# Fitting a minibinder to a bacterial carrier domain

The binder covers a mixed surface on a carrier domain-containing protein from Gammaproteobacteria: a helix bearing acidic and hydrophobic side chains, a neighbouring patch rich in phenylalanine, and a loop whose backbone offers hydrogen bonds. All structures and outcomes here are computed predictions, untested by experiment.

Target sequence: MLFNEVSEILVEVLGVEPEEVTEQANLVDDLAAESIDFVDIIYSIEQKYQLKISAGDIFPAFLQEENFLNSEGKVSEEVISRLRSDYPHYSDSVINEFIDSQSADVFFKVDSLVNFVSHKQAA

Starting binder sequence: SMNDPPSPGETPAEKKWKVEMTDFLAVLDRVMADFEVYLADFRAEYGGTELGKLTDLEVFKIFIVEKRPEYHRERQ

Co-folded model of the target and the binder:
Amino acid sequence: MLFNEVSEILVEVLGVEPEEVTEQANLVDDLAAESIDFVDIIYSIEQKYQLKISAGDIFPAFLQEENFLNSEGKVSEEVISRLRSDYPHYSDSVINEFIDSQSADVFFKVDSLVNFVSHKQAA
Amino acid sequence: SMNDPPSPGETPAEKKWKVEMTDFLAVLDRVMADFEVYLADFRAEYGGTELGKLTDLEVFKIFIVEKRPEYHRERQ
């Protein structure tokens, strides 16, 4: 199963226990991934599945260049629409968490990474 | 975006994300560029030896173990 395969990579790279790697686990907050660890994870995935991956394909790098709150202080509809269009690996649940929390930390869930690999293989 | 007027100025959360994502992408680019050089040198020096049988991923794992302390020191 793809989840189990990706979980093995995470255990190896991050040195966590297999039981810590759950679908809702946050790679940063729960599993303590640092930037260098993301390089290791991404390269391991690329080599295992023979894929080419940019980190901007996984994580919504466009938020780097745009304000995501509208004049009412809420996540703008334009941002929501773009997330759904360009980042189909994020579930409605993750997008709703972003809307509610206004924190981009929600984008680092294990389940979202697994969904990304699944979508990338289907392309 | 021209679709959000009048837009508030950049919030602290938005600024934090932009800085963190910029730094993150810069680390990824730098590490991968360094690895490309390392791999080429590794293949040139060890390609005809038993170490030449290592896969690119196996060479990467050697590289990342060697470089991890340097990136921690630079990023702290």
């Amino acid at each position: 199963m793809l989840f189990n395969e990706v979980s093995e990579i995470l255990v190896e790279v991050l040195g966590v226990e297999p039981e810590e790697v759950t679908e809702q686990a946050n790679l940063v907050d729960d599993l303590a991934a640092e930037s260098i660890d993301f390089v290791d994870i991404i390269y391991s995935i690329e080599q295992k599945y023979q894929l080419k991956i940019s980190a901007g394909d996984i994580f919504p790098a466009f938020l780097q260049e745009e304000n995501f709150l509208n004049s009412e202080g809420k996540v703008s509809e334009e941002v929501i629409s773009r997330l759904r269009s360009d980042y189909p690996h994020y579930s409605d649940s993750v997008i709703n968490e972003f809307i509610d929390s206004q924190s981009a930390d929600v984008f680092f869930k294990v389940d979202s990474l697994v969904n990304f690999v699944s979508h990338k293989q289907a392309a | 975006s021209m679709n959000d007027p009048p837009s508030p100025g950049e919030t602290p959360a938005e600024k934090k994300w932009k800085v963190e994502m910029t730094d993150f992408l810069a680390v990824l680019d730098r590490v991968m560029a360094d690895f490309e050089v390392y791999l080429a040198d590794f293949r040139a020096e060890y390609g005809g030896t038993e170490l030449g049988k290592l896969t690119d991923l196996e060479v990467f794992k050697i590289f990342i173990v060697e470089k991890r302390p340097e990136y921690h020191r630079e990023r702290q």

The 76-residue binder has an N-terminal loop and two helices. The loop and the start of the first helix meet the target loop around Asn67 to Ser71. Further along, binder Trp17, Met21 and Phe24 cover the hydrophobic middle of the site. The second helix lies against target Ile36, Val39 and Tyr43, with binder Lys61 and Arg68 forming salt bridges nearby.

Each candidate carries one edit and is compared with the parent sequence, meaning the best design so far.

## The N-terminal loop

With S7R, predicted affinity rises. Binder Ser7 only grazes target Asn67 and Leu69, whereas Arg7 hydrogen bonds through its backbone to both and rests against target Asn70 and Ser71. Binder Asp4 also gains hydrogen bonds to target Asn70 and Ser76. Since the arginine bonds through its backbone, the benefit may come from how the loop settles more than from the charge. S7R is carried forward.

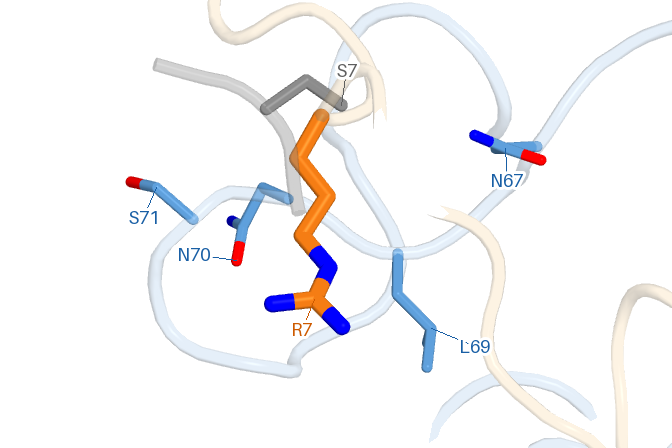
S7R beside target Asn67, Leu69, Asn70 and Ser71, with the old side chain gray, the new one orange and target residues blue. Throughout, dashed lines are the polar contacts of just the one model drawn; some don't hold up in repeat predictions, and the text doesn't count them.

The P6Y candidate is predicted to bind worse. Binder Pro6 nestles against target Asn67, Phe68, Ser76 and Val79, while tyrosine merely brushes Ser71, and binder Asp4 loses its bonds. Proline's compact ring restricts the backbone and may position the loop in a way the bulky tyrosine cannot. Pro6 stays.

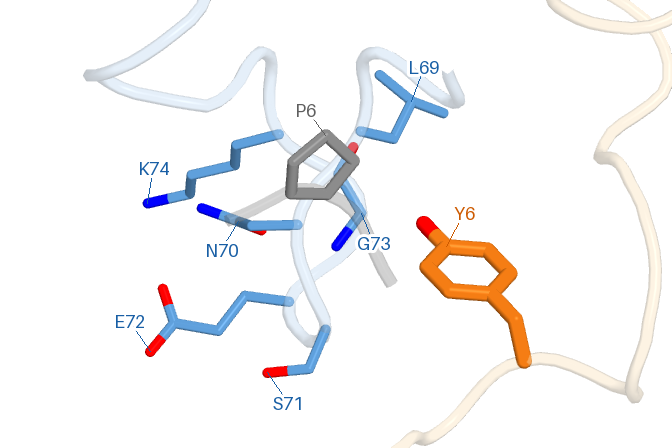
P6Y, with the old binder laid onto the new pose, near target Leu69 through Lys74.

## Polar positions on the helices

Predicted affinity falls with K18Y. Binder Lys18 runs along target Gln64 through Asn67 and hydrogen bonds to Asn67. Tyrosine keeps only the Gln64 contact, and binder Asp4 lets go, although Arg7 gains a bond to the target backbone. A flexible chain with an amine tip seems to suit this polar, acidic stretch better than a rigid ring, and the parent sequence is retained.

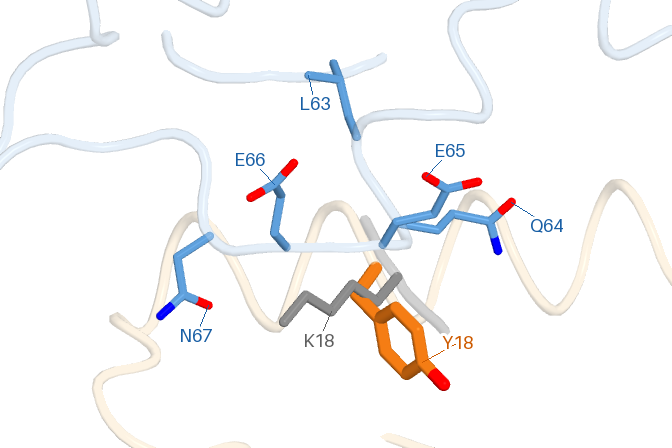
K18Y alongside target Leu63 through Asn67.

T22Y is predicted to bind far worse. Binder Thr22 both touches and hydrogen bonds to target Gln64; tyrosine touches it without the bond. The packing of binder Trp17 also shifts, from target Phe108 toward Phe68 and Phe107. Both side chains have a hydroxyl, but tyrosine holds it much farther from the helix, and its bulk may disturb the neighbouring fit. Threonine is kept.

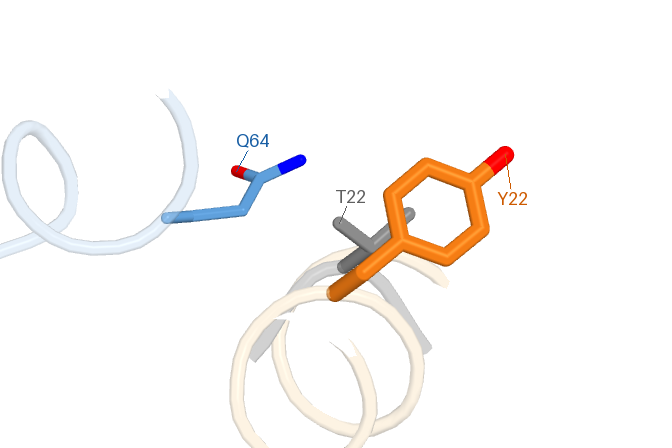
T22Y next to target Gln64.

R75Q leaves predicted affinity about the same. Binder Arg75, at the end of the second helix, has no stable partner, and glutamine only skims target Ser35. There is little to gain or lose, and the edit is not adopted.

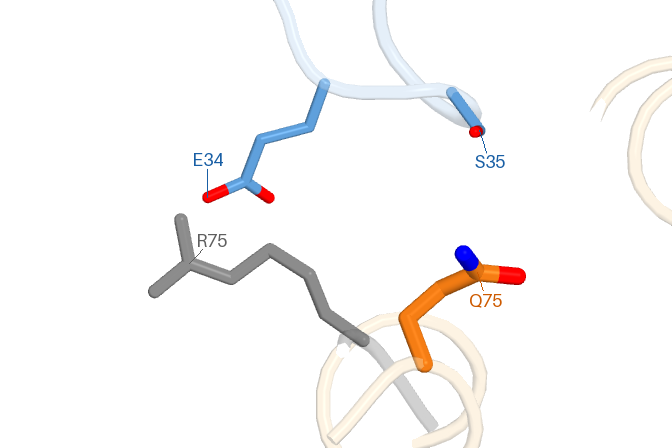
R75Q near target Glu34 and Ser35.

## The hydrophobic middle

The L28H candidate is predicted to bind better. Binder Leu28 contacts target Ser35 and Val39, while histidine contacts only Val39, so local packing does not explain the result. Elsewhere, binder Lys16 gains a salt bridge to target Asp105, and binder Trp17 reaches target Phe59 and bonds to the backbone of Pro60. The helix may be seated more favorably overall, even though the bonds of binder Asp4 disappear. L28H joins the parent sequence.

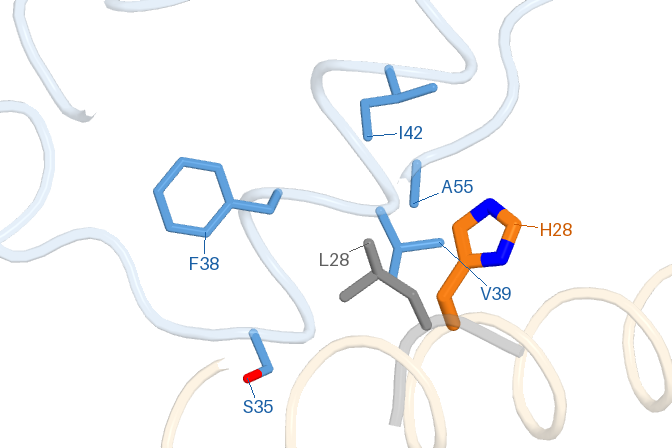
L28H among target Ser35, Phe38, Val39, Ile42 and Ala55.

With F24I, predicted affinity rises. Binder Phe24 touches target Ser35, Phe38, Ile42, Ala55 and Phe59. Isoleucine keeps Ser35 and Phe38, reaches Phe108 and adds a hydrogen bond from its backbone to Ser35, while the contacts of binder Asp4 return. The smaller, branched side chain may let the helix sit more snugly, so touching more residues need not mean fitting better. The parent sequence becomes S7R + L28H + F24I.

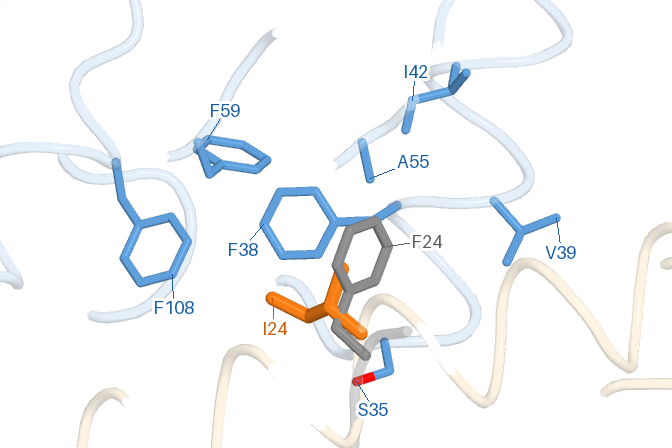
F24I surrounded by target residues including Ser35, Phe38, Ile42, Ala55, Phe59 and Phe108.

M21G makes predicted affinity fall sharply. Binder Met21 lies against target Ala55, Phe59, Ala61 and Gln64, and glycine leaves only a backbone hydrogen bond to Gln64. Removing the side chain probably opens a hydrophobic gap, and glycine also tends to destabilize helices. New bonds from binder Arg7 to the target backbone do not compensate, so Met21 stays.

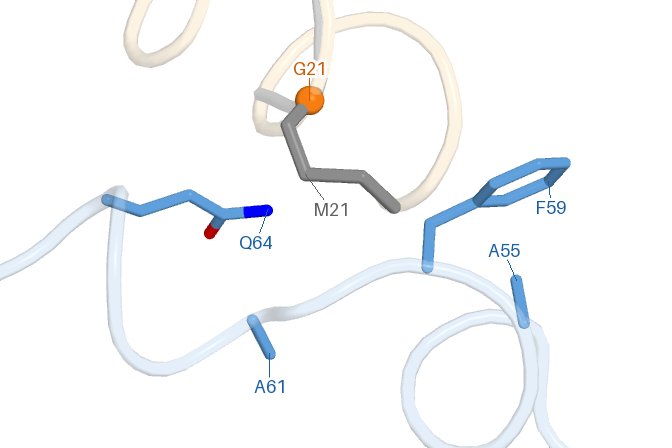
M21G facing target Ala55, Phe59, Ala61 and Gln64.

## The start of the first helix

K16R is predicted to bind about as well as the parent sequence. Binder Lys16 forms a salt bridge with target Asp105, whereas arginine, despite its matching charge, finds no lasting contact. That bridge therefore appears to contribute little, as is common for ion pairs exposed to water. Lysine remains.

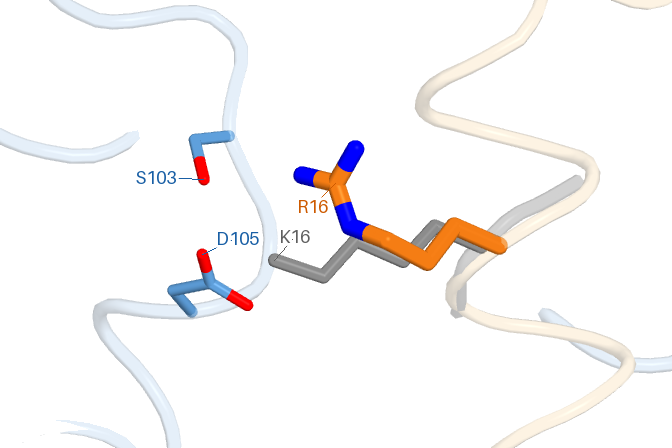
K16R near target Ser103 and Asp105.

For E14V, predicted affinity falls. Binder Glu14 lies along target Asn67, Phe68 and Leu69 and hydrogen bonds to the backbone of the latter two. Valine touches only Phe68, and its side chain cannot accept hydrogen bonds, which is the likely cost. Binder Asp4 also detaches, and a new salt bridge from binder Lys16 to target Asp29 does not make up the difference. Glu14 is kept.

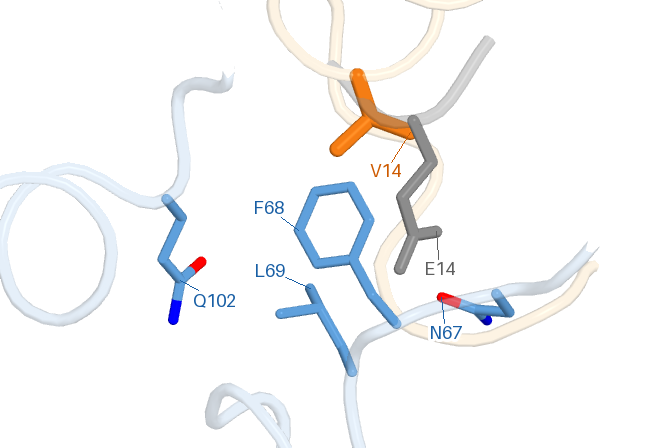
E14V beside target Asn67, Phe68, Leu69 and Gln102.

## Where loop meets loop

Predicted affinity holds steady with P6A, which is not carried forward. In this parent sequence, binder Pro6 touches target Asn67 and Ser76. Alanine gives up both, and binder Asp4 loses its bonds to target Asn70 and Ser76. Set beside P6Y, this suggests that tyrosine's bulk matters more than the missing proline, although the two edits have different parents.

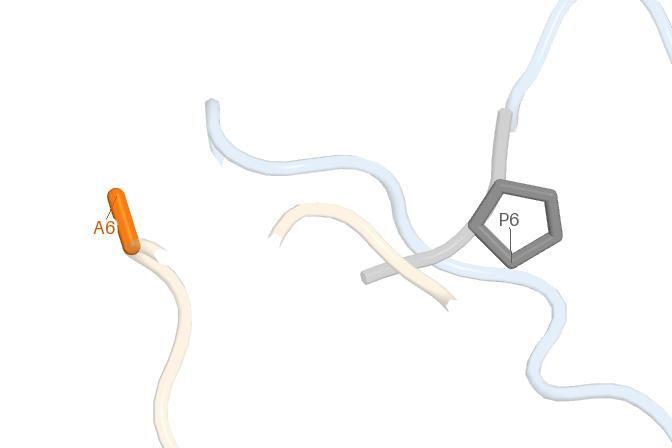
P6A, with the old binder laid onto the new pose and no target residue close enough to draw.

The reversal R7S produces no clear change in predicted affinity. Serine lacks the backbone bonds of binder Arg7 to target Asn67 and Leu69 and only grazes that loop, and binder Asp4 disengages. The contacts do not explain why this costs so little, but the edits at binder positions 24 and 28 may have reduced reliance on the loop. Arg7 stays.

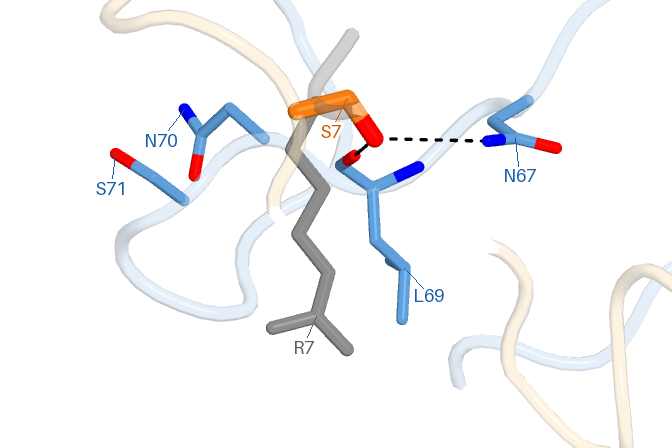
R7S beside target Asn67, Leu69, Asn70 and Ser71.

The E10N candidate is predicted to bind much like its parent. Both glutamate and asparagine at binder position 10 make only glancing contact with target Asn67. Neither the lost charge nor the loosened contacts of binder Asp4, Pro6 and Pro8 seem to matter much, and the edit is set aside.

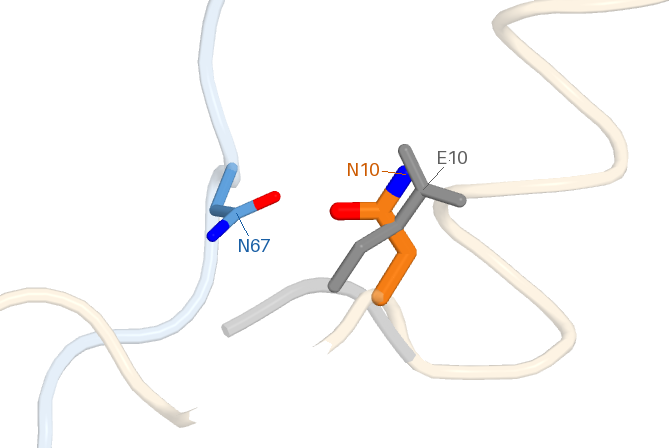
E10N near target Asn67.

## The patch around target Tyr43

M32A is predicted to bind worse. Binder Met32 presses against target Val39 and Tyr43, which alanine is too short to reach. Binder Tyr71 also loses its contacts with target Glu34 and Ser35, although binder Arg68 gains one with Ile36. As at position 21, a long nonpolar side chain seems useful for spanning the gap to the target. Met32 is retained.

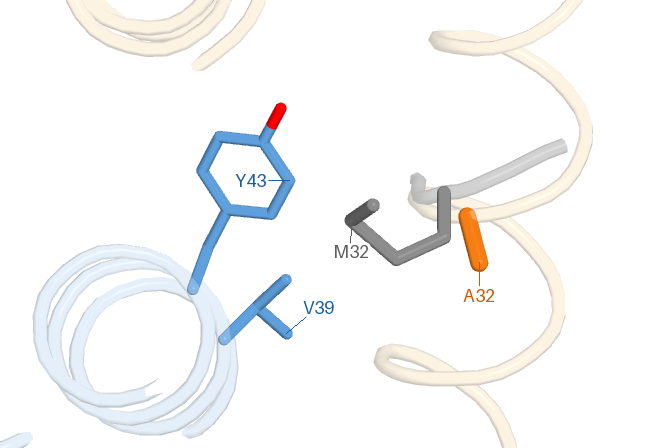
M32A opposite target Val39 and Tyr43.

## The edges of the binder loop

With E10D, predicted affinity falls. Binder Asp10 makes a hydrogen bond to target Asn67, which Glu10 scarcely reaches, but binder Asp4 loses bonds to target Asn70, Ser76 and Glu77. The new bond may draw the loop into a less favorable shape, though Asp4 bonds are lost harmlessly in other candidates, so the cause is uncertain. Glu10 stays.

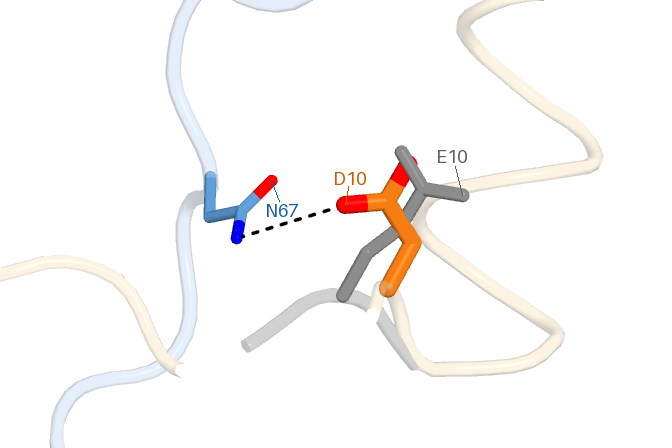
E10D near target Asn67.

P5L leaves predicted affinity essentially level. Binder Pro5 skims target Asn70, Ser76 and Glu78, while leucine forms a hydrogen bond between its backbone and that of target Ser71. Binder Asn3 engages target Ser71 and Glu72 as Asp4 releases Asn70 and Ser76. This looks like an even trade, and the parent sequence is unchanged.

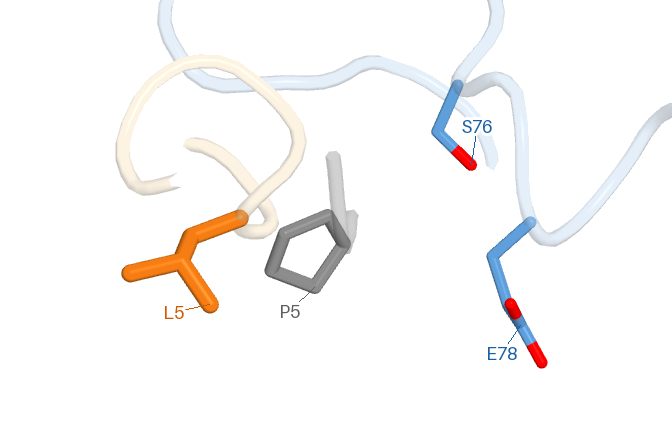
P5L near target Ser76 and Glu78.

E10M is predicted to bind neither better nor worse. Methionine loses the faint contact of binder Glu10 with target Asn67 and finds no replacement. Binder Asp4 sheds some contacts, while binder Arg68 gains one with target Ile36. Position 10 appears to offer no nonpolar surface to cover, and the edit is not kept.

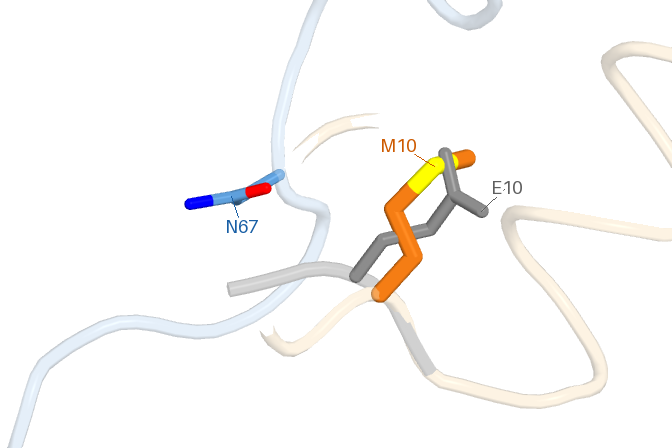
E10M near target Asn67.

## The whole interface

The best design is S7R + L28H + F24I, which is predicted to bind far better than the start, with a confidently modelled interface.

Final binder sequence: SMNDPPRPGETPAEKKWKVEMTDILAVHDRVMADFEVYLADFRAEYGGTELGKLTDLEVFKIFIVEKRPEYHRERQ

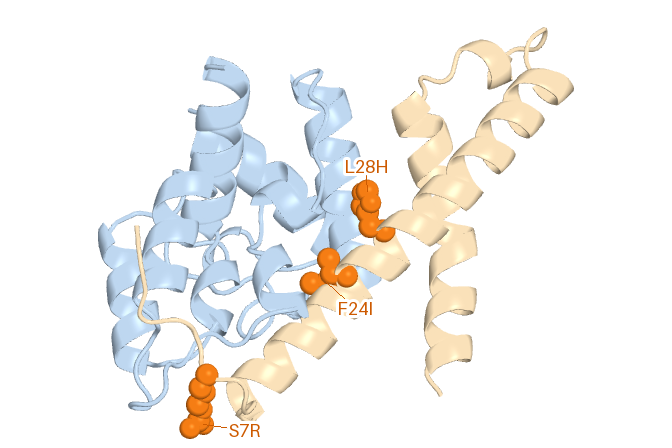
The final complex, with the target pale blue, the binder pale orange and side chains that differ from the start as orange spheres.

The predictions favor a first helix that fits closely along the target. On the binder, that means long nonpolar side chains at Met21 and Met32, isoleucine over phenylalanine at 24, and histidine over leucine at 28. They also favor polar side chains of suitable reach: Glu14 for the backbone of target Phe68 and Leu69, Lys18 for target Asn67, and Thr22 for target Gln64.

Binder Trp17 and Phe60 supply aromatic packing, and Lys61 and Arg68 pair with the acidic patch at target Asp37 and Asp40, although no candidate tests these positions. The binder's N-terminal loop is more forgiving, with Arg7 helping in the starting context but dispensable once positions 24 and 28 change.

The predictions disfavor tyrosine at binder positions 6, 18 and 22, trimming either interface methionine, valine at 14 and aspartate at 10. Against this target, the seating of the first helix appears to count for more than an extra hydrogen bond from the loop.